Student: A cysteine sits among the helices of this site, with charged and polar side chains around it. What protein is this?

Tutor: It is an orphan protein from Pseudoalteromonas, possibly just one domain, and the binder is a nanobody. Every structure and binding outcome here is a computational prediction, with no assay behind it.

Student: These are the sequences, each numbered sequentially rather than by an antibody scheme.

Target: MRILIVAAVIIAAYLGYQHFDNQTRQNAFNTLLETIDVQPINQFELKQSLNTQVEARCQAIGTDETNLEKMEECLNLIHTYQDECELQIFRLAPVEFDNGSEAIDYGKRYQKCVLSNQFAYLVDTKTI

Starting nanobody: EVQLVESGGGLVQAGGSLRLSCVASGIIYDMLVMAWYRQPPGNERDWVATISFGHTEYADSVKGRFTVSRDNAKNTLYLQMNSLEPEDTATYYCWDIIYDIWGQGTLVTVSS

Predicted complex (target, then binder):
């Protein structure tokens, strides 16, 4: 009984930390996008930020323990298509992004590419 | 500036076959992630098939009868529909998931 109660508390604390950590990463990414007009970001930096963001979107599925299989499926899609989506979506992209709306557009296209039809619903117009 | 135009729909008897085409016009970066949806009369749009980088997925109701493919050189998506049933009667739409562009649809009617 006491061991099960302690385990449940530890699991609940871990799930709470994961939710907070995912929110913090999403907010930092949106702040970065808001500053592009003032401080341009190169294509490599944008791709690194997008990969972090899309992984966080998949990981948020798993904050509900009944959805761990879906979370793993989402992460597997990213890893399967990441390289090809980077190549194809950014094929004609500028080397440096100095326009926030353009960076957001490429970001949404990239995330929909890696997440496919199954998980494209995770792409929010406000947070990309 | 980019439009998707479906074609190849029509009236066909049960057991028959049709091939639908979806052609992209205008400037397009490539058909990377595409889907077919259908809307039966009086119902919501239902997913039919998705194609992504040569990987295909199908709704259970069409698996084994329908095949999605694409010709990137022609910016054309295809849906080969075999062994058609009256339940397949619907307006069929193609969708570019990345750019969120839908075609206008092509009607398929399957009669008994």
């Amino acid at each position: 009984m006491r061991i099960l109660i302690v385990a449940a508390v530890i699991i609940a604390a871990y799930l709470g930390y994961q939710h907070f950590d995912n929110q913090t990463r999403q907010n930092a990414f949106n702040t970065l996008l808001e500053t592009i007009d003032v401080q341009p970001i190169n294509q490599f930096e944008l791709k690194q930020s997008l990969n972090t963001q899309v992984e966080a979107r998949c990981q948020a599925i798993g904050t509900d323990e009944t959805n761990l299989e879906k979370m793993e499926e989402c992460l597997n899609l990213i890893h399967t298509y990441q390289d090809e989506c980077e190549l194809q979506i950014f094929r004609l992209a500028p080397v440096e992004f100095d326009n926030g709306s353009e960076a957001i557009d490429y970001g949404k296209r990239y995330q929909k590419c890696v997440l496919s039809n199954q998980f494209a619903y995770l792409v929010d117009t406000k947070t990309i | 500036e980019v439009q998707l135009v479906e074609s190849g729909g029509g009236l066909v008897q049960a057991g028959g076959s049709l091939r639908l085409s979806c052609v992209a016009s205008g400037i397009i970066y490539d058909m990377l992630v595409m889907a077919w949806y259908r809307q039966p009369p009086g119902n919501e749009r239902d997913w039919v098939a998705t194609i992504s980088f040569g990987h295909t997925e199908y709704a259970d109701s069409v698996k084994g009868r329908f095949t999605v493919s694409r010709d990137n050189a022609k910016n054309t998506l295809y849906l080969q529909m075999n062994s058609l049933e009256p339940e397949d009667t619907a307006t069929y739409y193609c969708w570019d998931i990345i750019y969120d562009i839908w075609g206008q649809g092509t009607l398929v009617t399957v009669s008994s």

How do they meet?

Tutor: The binder's Phe53, in CDR2, lies against the target's Tyr81, Glu84, Cys85 and Cys113. Ile98, in CDR3, reaches that same Cys113, along with Ile89, Arg109 and Lys112. In CDR1, Asp30 forms a salt bridge with the target's Arg91.

Student: The mutations are all in the binder. What does lysine in place of Val33 do?

Tutor: It makes a better predicted binder, which becomes the current lead. This CDR1 valine only grazes the target's Cys113, Ser116 and Asn117. Lysine packs on Cys113 and hydrogen bonds to the backbone of Lys112, Cys113 and Leu115. Its long, positive side chain suits backbone carbonyls, which probably outweighs the binder's lost contacts with Asn117.

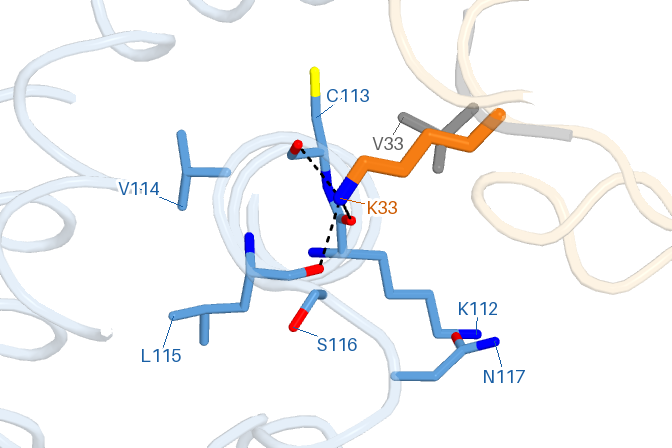
Lysine in place of Val33 near target residues Lys112 to Asn117, with the old side chain gray, the new one orange and the target blue. Only one of the repeated predictions is pictured each time, with dashes for its possible hydrogen bonds; a bond that most other predictions lack is treated as absent in the text.

Student: What about threonine in place of Asp30, valine in place of Ile98 and leucine in place of Tyr99?

Tutor: That design is a much poorer predicted binder, with no reliable pose. Removing Asp30 should ease repulsion from the target's Glu84, now nearby. However, both CDR3 residues pack on Arg109, and shrinking them may weaken that support. The effects cannot be separated.

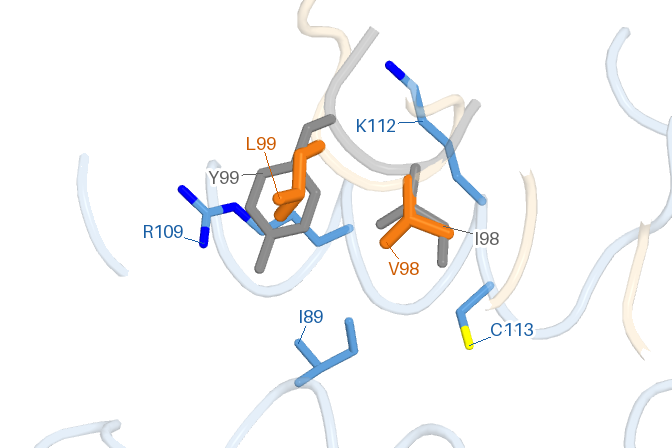
Valine in place of Ile98 and leucine in place of Tyr99, with target Ile89, Arg109, Lys112 and Cys113.

Student: And threonine in place of Ile28 alone?

Tutor: It is a comparable predicted binder, so the lead stands. Ile28, in CDR1, has no lasting contact. Threonine's backbone hydrogen bonds to the target's Arg91, while Phe53 loses Cys113, and the two changes may cancel.

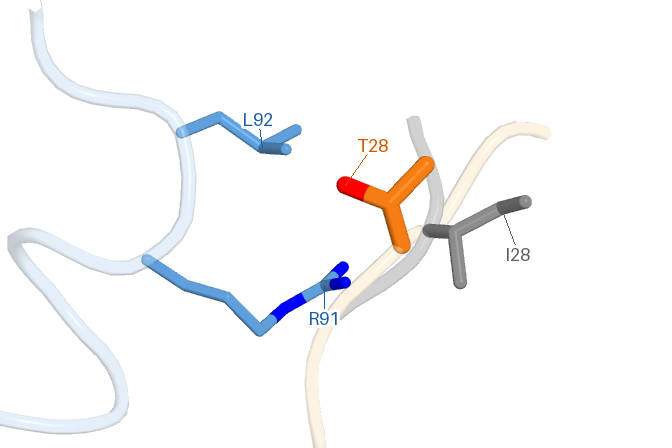
Threonine in place of Ile28, with target Arg91 and Leu92.

Student: How does CDR3 take leucine in place of Trp95 and arginine in place of Asp100?

Tutor: The result is a far poorer predicted binder that cannot be placed with confidence. Trp95 has no regular target contact but might support the loop. Asp100 brushes the target's Lys112, so arginine could bring like charges together.

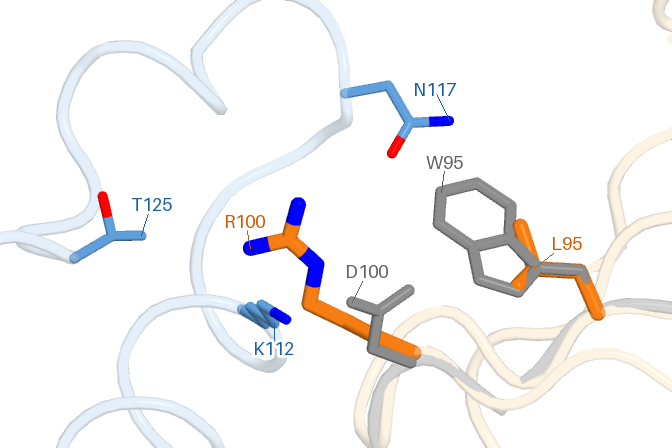
Arginine in place of Asp100 and leucine in place of Trp95, overlaid on the earlier pose, with target Lys112, Asn117 and Thr125.

Student: Suppose CDR1 has threonine in place of Ile28, asparagine in place of Asp30 and proline in place of Lys33.

Tutor: Again it is a much poorer predicted binder, and its pose is uncertain. Threonine alone is tolerated, which points toward the other mutations. Proline cannot supply lysine's hydrogen bonds to the target backbone, though asparagine may contribute too.

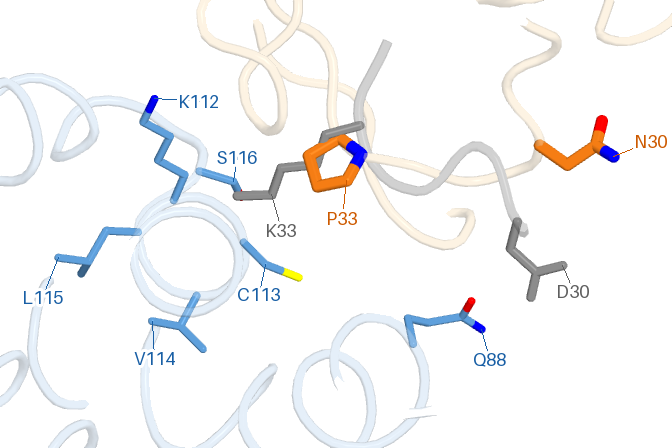
Proline in place of Lys33 and asparagine in place of Asp30, with target Gln88 and Lys112 to Ser116.

Student: What comes of leucine in place of Met31 with lysine in place of His55?

Tutor: An about equally good predicted binder, leaving the lead unchanged. Neither residue at CDR1 position 31 holds onto the target. In CDR2, histidine's hydrogen bond to the target's Tyr81 gives way to a faint touch, perhaps offset by a new bond from Ile28's backbone to Arg91.

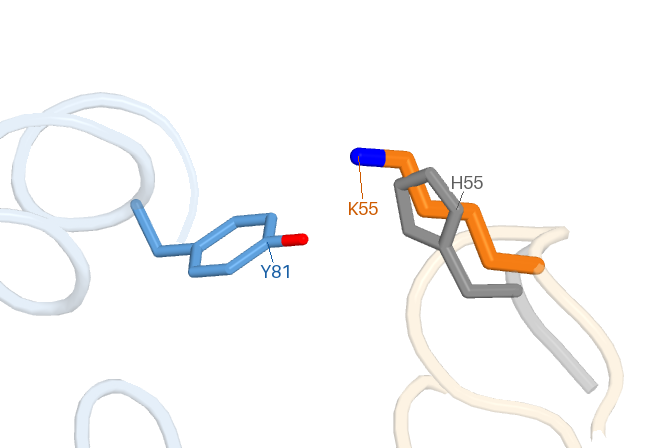
Lysine in place of His55, with target Tyr81.

Student: And valine in place of Asp100?

Tutor: This mutation alone gives a far poorer predicted binder. Valine packs on the target's Arg109 and Lys112, but the pose shifts. Although the framework gains contacts with Asn117, Lys33 loses its bonds to the target backbone. A negative charge near those basic residues may help position the binder.

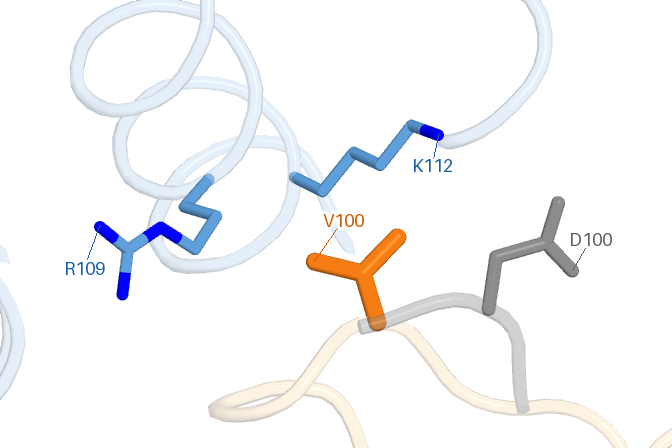
Valine in place of Asp100, with target Arg109 and Lys112.

Student: How about threonine in place of Ile28, valine in place of Phe53 and lysine in place of His55?

Tutor: Together they make a better predicted binder, and all are carried into the current lead. Valine gives up phenylalanine's broad packing and just skims the target's Glu84. Lys55 rests on Thr80, while Thr28 makes no stable contact. The binder shifts, so Lys33 trades its bonds to Lys112 and Leu115 for one to Ser116 and packing on Tyr81. Framework Tyr37 bonds to Asn117's backbone. Losing the ring may allow this seating, but valine is not tested alone.

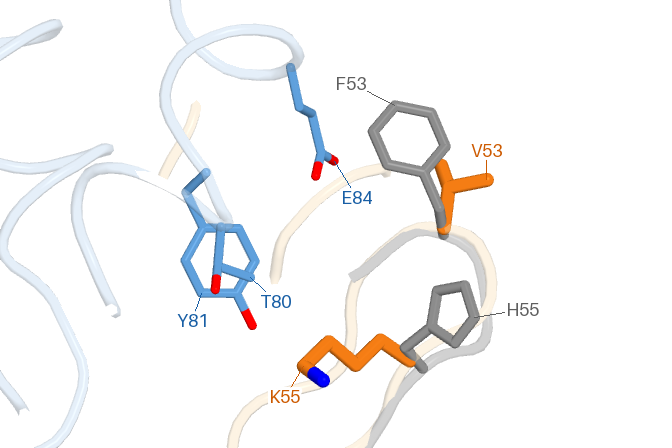
Valine in place of Phe53 and lysine in place of His55, with the old binder overlaid on the new pose beside target Thr80, Tyr81 and Glu84.

Student: What happens with isoleucine in place of Leu32, valine in place of Lys33 and phenylalanine in place of Val53?

Tutor: The design is a much poorer predicted binder and has no dependable pose. Valine cannot make lysine's bonds to the target's Cys113 and Ser116. The returning ring may crowd the new seating, and isoleucine could disturb CDR1's packing on Gln88.

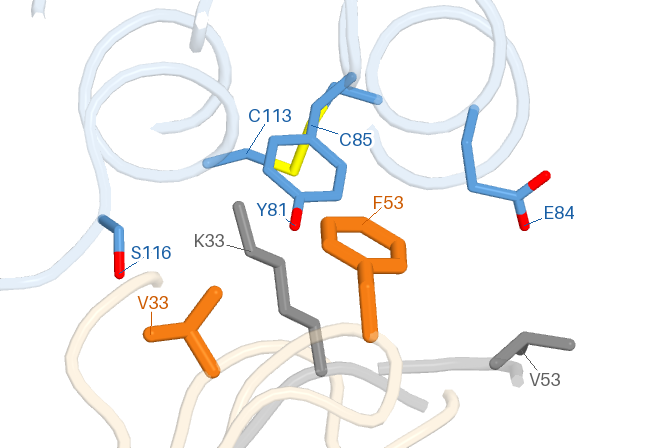
Valine in place of Lys33 and phenylalanine in place of Val53, with target Tyr81, Glu84, Cys85, Cys113 and Ser116.

Student: And arginine in place of Lys55 with phenylalanine in place of Tyr99?

Tutor: Conservative as they are, they yield a far poorer predicted binder. Arginine still lies on the target's Thr80. Phenylalanine loses tyrosine's light contact with Arg91 and Arg109, and Ile98's backbone bond to Arg109 disappears. That may matter, but the contacts hardly explain so large a drop.

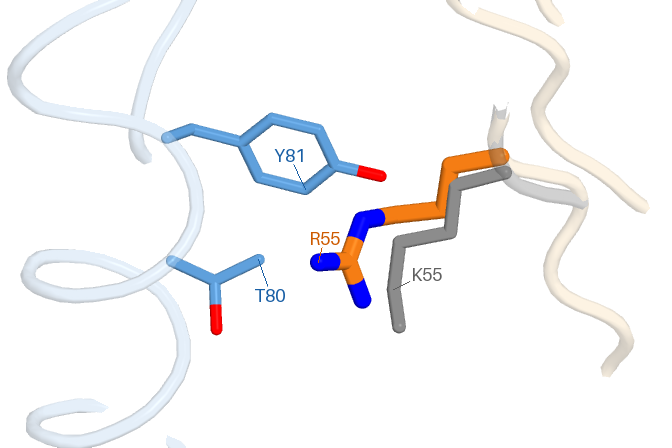
Arginine in place of Lys55, with target Thr80 and Tyr81.

Student: What does methionine in place of Ser52 do in CDR2?

Tutor: It produces a much poorer predicted binder. Serine lightly touches the target's Tyr81 and Glu84, whereas methionine packs on both and on Cys85 and Cys113. The pose moves, costing Lys33 its bond to Ser116 and Tyr37 its packing on Ala120. The added bulk seems to displace more useful contacts.

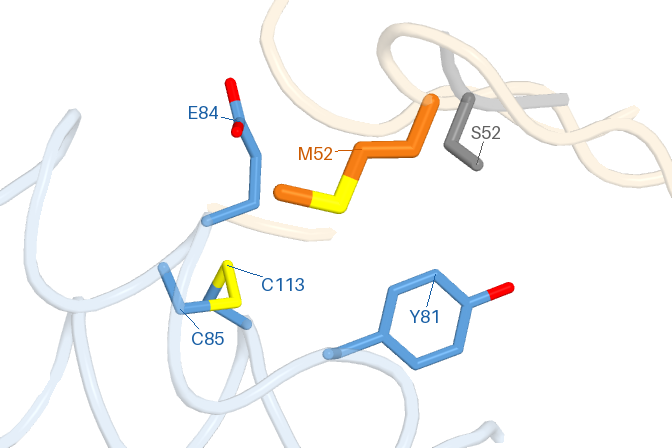
Methionine in place of Ser52, with target Tyr81, Glu84, Cys85 and Cys113.

Student: Consider phenylalanine in place of Leu32, threonine in place of Ser52 and valine in place of Ile98.

Tutor: That is also a far poorer predicted binder. Phenylalanine adds the target's Glu84 to its contact with Gln88, and threonine packs on Tyr81. The shorter valine keeps Gln88 but loses Ile89 and the backbone bond to Arg109, a plausible cost, though not an isolated one.

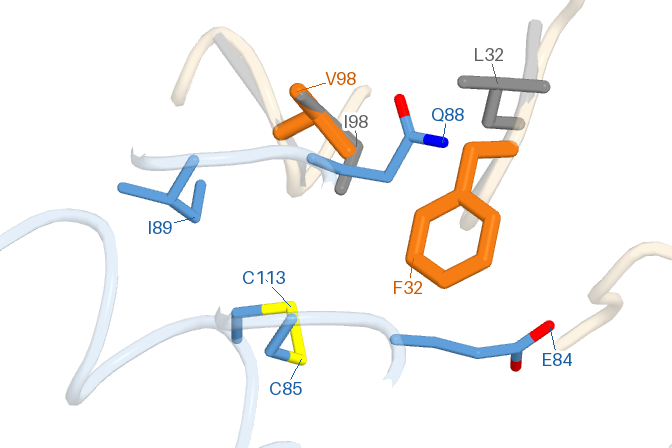
Valine in place of Ile98 and phenylalanine in place of Leu32, with target Glu84, Gln88, Ile89 and Cys113.

Student: What if CDR3 has phenylalanine in place of Ile97, methionine in place of Ile98 and tyrosine in place of Asp100?

Tutor: It becomes a much poorer predicted binder. Phenylalanine spreads from the target's Cys113 onto Lys112 and Ser116, but methionine loses Ile89. Tyrosine packs widely and hydrogen bonds to Lys112, replacing the salt bridge that Asp100 makes in this lead. Extra packing apparently fails to repay the losses.

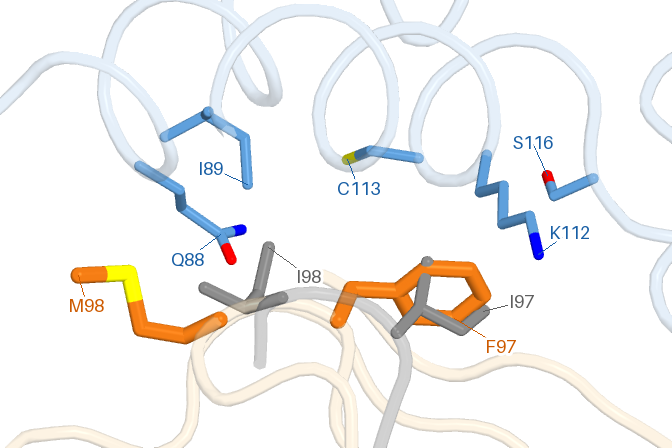
Methionine in place of Ile98 and phenylalanine in place of Ile97, with target Gln88, Ile89, Lys112, Cys113 and Ser116.

Student: How do glutamate in place of Gly54 and leucine in place of Ile97 fare?

Tutor: They give a better predicted binder, and both enter the current lead. CDR2 position 54 has no persistent contact either way. Leucine packs on the target's Ser116, where isoleucine met Cys113. Framework residues Tyr37, Glu44 and Arg45 gain Thr127, Ile128 and Lys126, respectively. Leucine's different branching may let the framework settle closer, though glutamate could help indirectly.

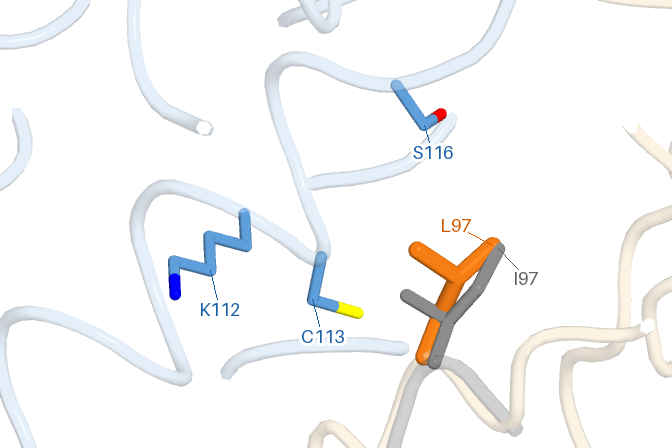
Leucine in place of Ile97, with target Lys112, Cys113 and Ser116.

Student: And tyrosine in place of both Ser52 and Ile98?

Tutor: The pair makes a far poorer predicted binder. Ser52 now hydrogen bonds to the target's Glu84, and tyrosine replaces that with packing. Tyr98 bonds to Arg91 but gives up Ile89 and Arg109. Tyr37 also loses packing, suggesting that the rings prop the surfaces apart.

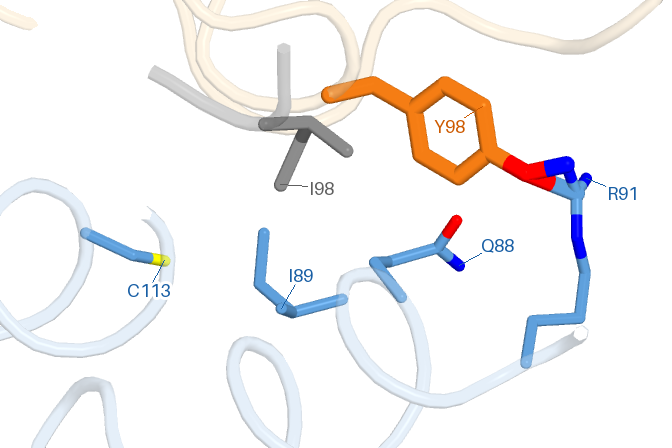
Tyrosine in place of Ile98, with target Gln88, Ile89, Arg91 and Cys113.

Student: What about tyrosine in place of Lys33 and histidine in place of Thr50?

Tutor: This is a much poorer predicted binder, lacking a credible pose. Lys33 bonds to the target's Cys113 and Ser116, and Thr50, in CDR2, to Asn117. Rigid rings may be unable to reproduce that geometry.

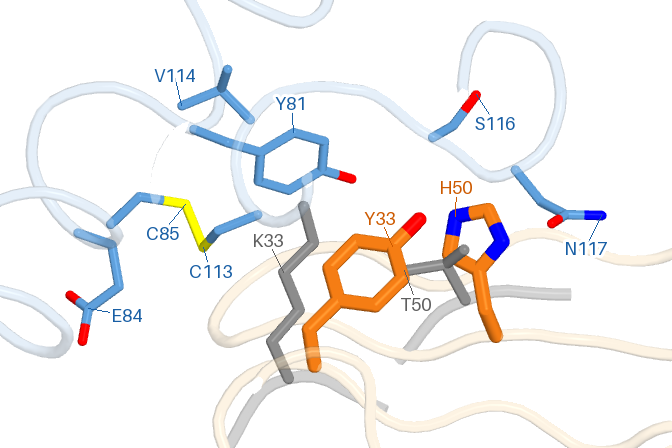
Tyrosine in place of Lys33 and histidine in place of Thr50, with target Tyr81, Cys113, Ser116 and Asn117.

Student: And alanine in place of Thr50, tyrosine in place of Glu57 and alanine in place of Leu97?

Tutor: They leave a far poorer predicted binder with no settled placement. The alanines remove the hydroxyl that bonds to the target's Asn117 and the bulk that meets Ser116. Glu57's hydrogen bonds from CDR2 to Tyr81 and Asn117 are probably disrupted too.

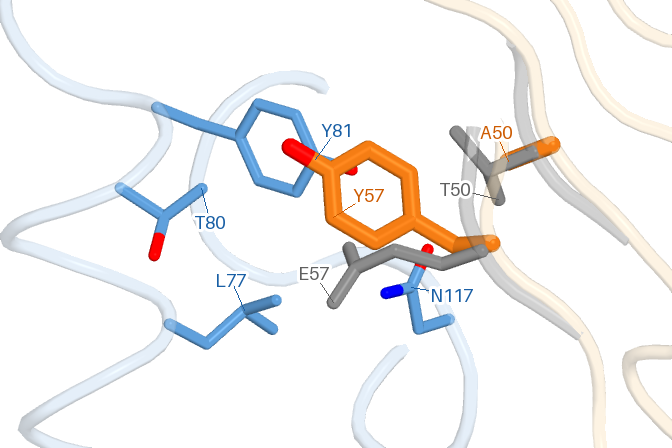
Tyrosine in place of Glu57 and alanine in place of Thr50, overlaid on the earlier pose, with target Leu77, Thr80, Tyr81 and Asn117.

Student: What does tryptophan in place of Leu97 give?

Tutor: A much poorer predicted binder, whose pose is unresolved. Leucine fits against the target's Ser116, and tryptophan is probably too large for that space.

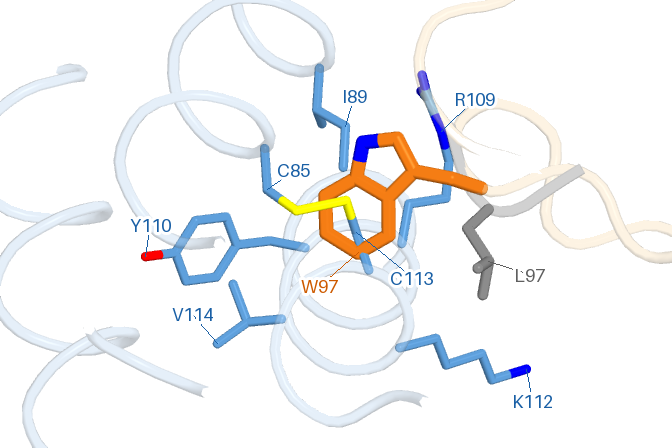
Tryptophan in place of Leu97, overlaid on the earlier pose, with target Cys85, Ile89, Arg109, Lys112 and Cys113.

Student: Which design is best overall?

Tutor: The current lead, carrying Thr28, Lys33, Val53, Glu54, Lys55 and Leu97. It is a far better predicted binder than the start, with a confidently modelled interface.

Its sequence is: EVQLVESGGGLVQAGGSLRLSCVASGITYDMLKMAWYRQPPGNERDWVATISVEKTEYADSVKGRFTVSRDNAKNTLYLQMNSLEPEDTATYYCWDLIYDIWGQGTLVTVSS

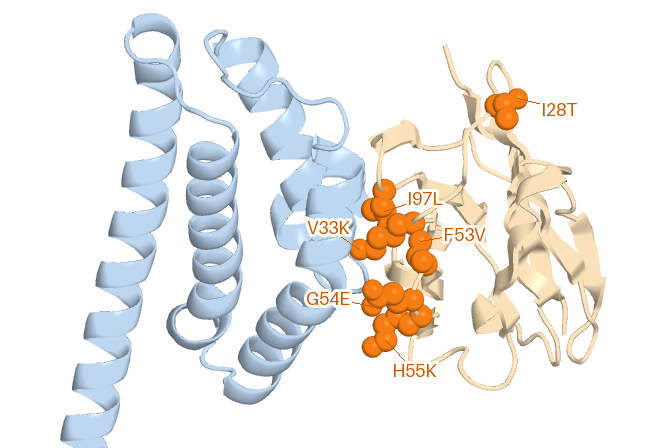
The final complex, with the target pale blue, the binder pale orange and side chains that differ from the start as orange spheres.

Student: So what does this target want from a binder?

Tutor: The predictions favor lysine at binder position 33, bonding to the target's Cys113 backbone and Ser116, and aspartate at 100, paired with Lys112. They favor medium aliphatic residues at 32, 97 and 98, against Gln88, Ser116 and Ile89, and small ones at 52 and 53 beside Glu84. Tyr37, Trp47, Thr50 and Glu57 supply hydrogen bonds around the target's Asn117, while the framework packs along its tail. Some of these preferences rest only on combined mutations. The predictions argue against bulk at 52, tryptophan at 97, and giving up the charge at 33 or 100, even when the replacement adds packing.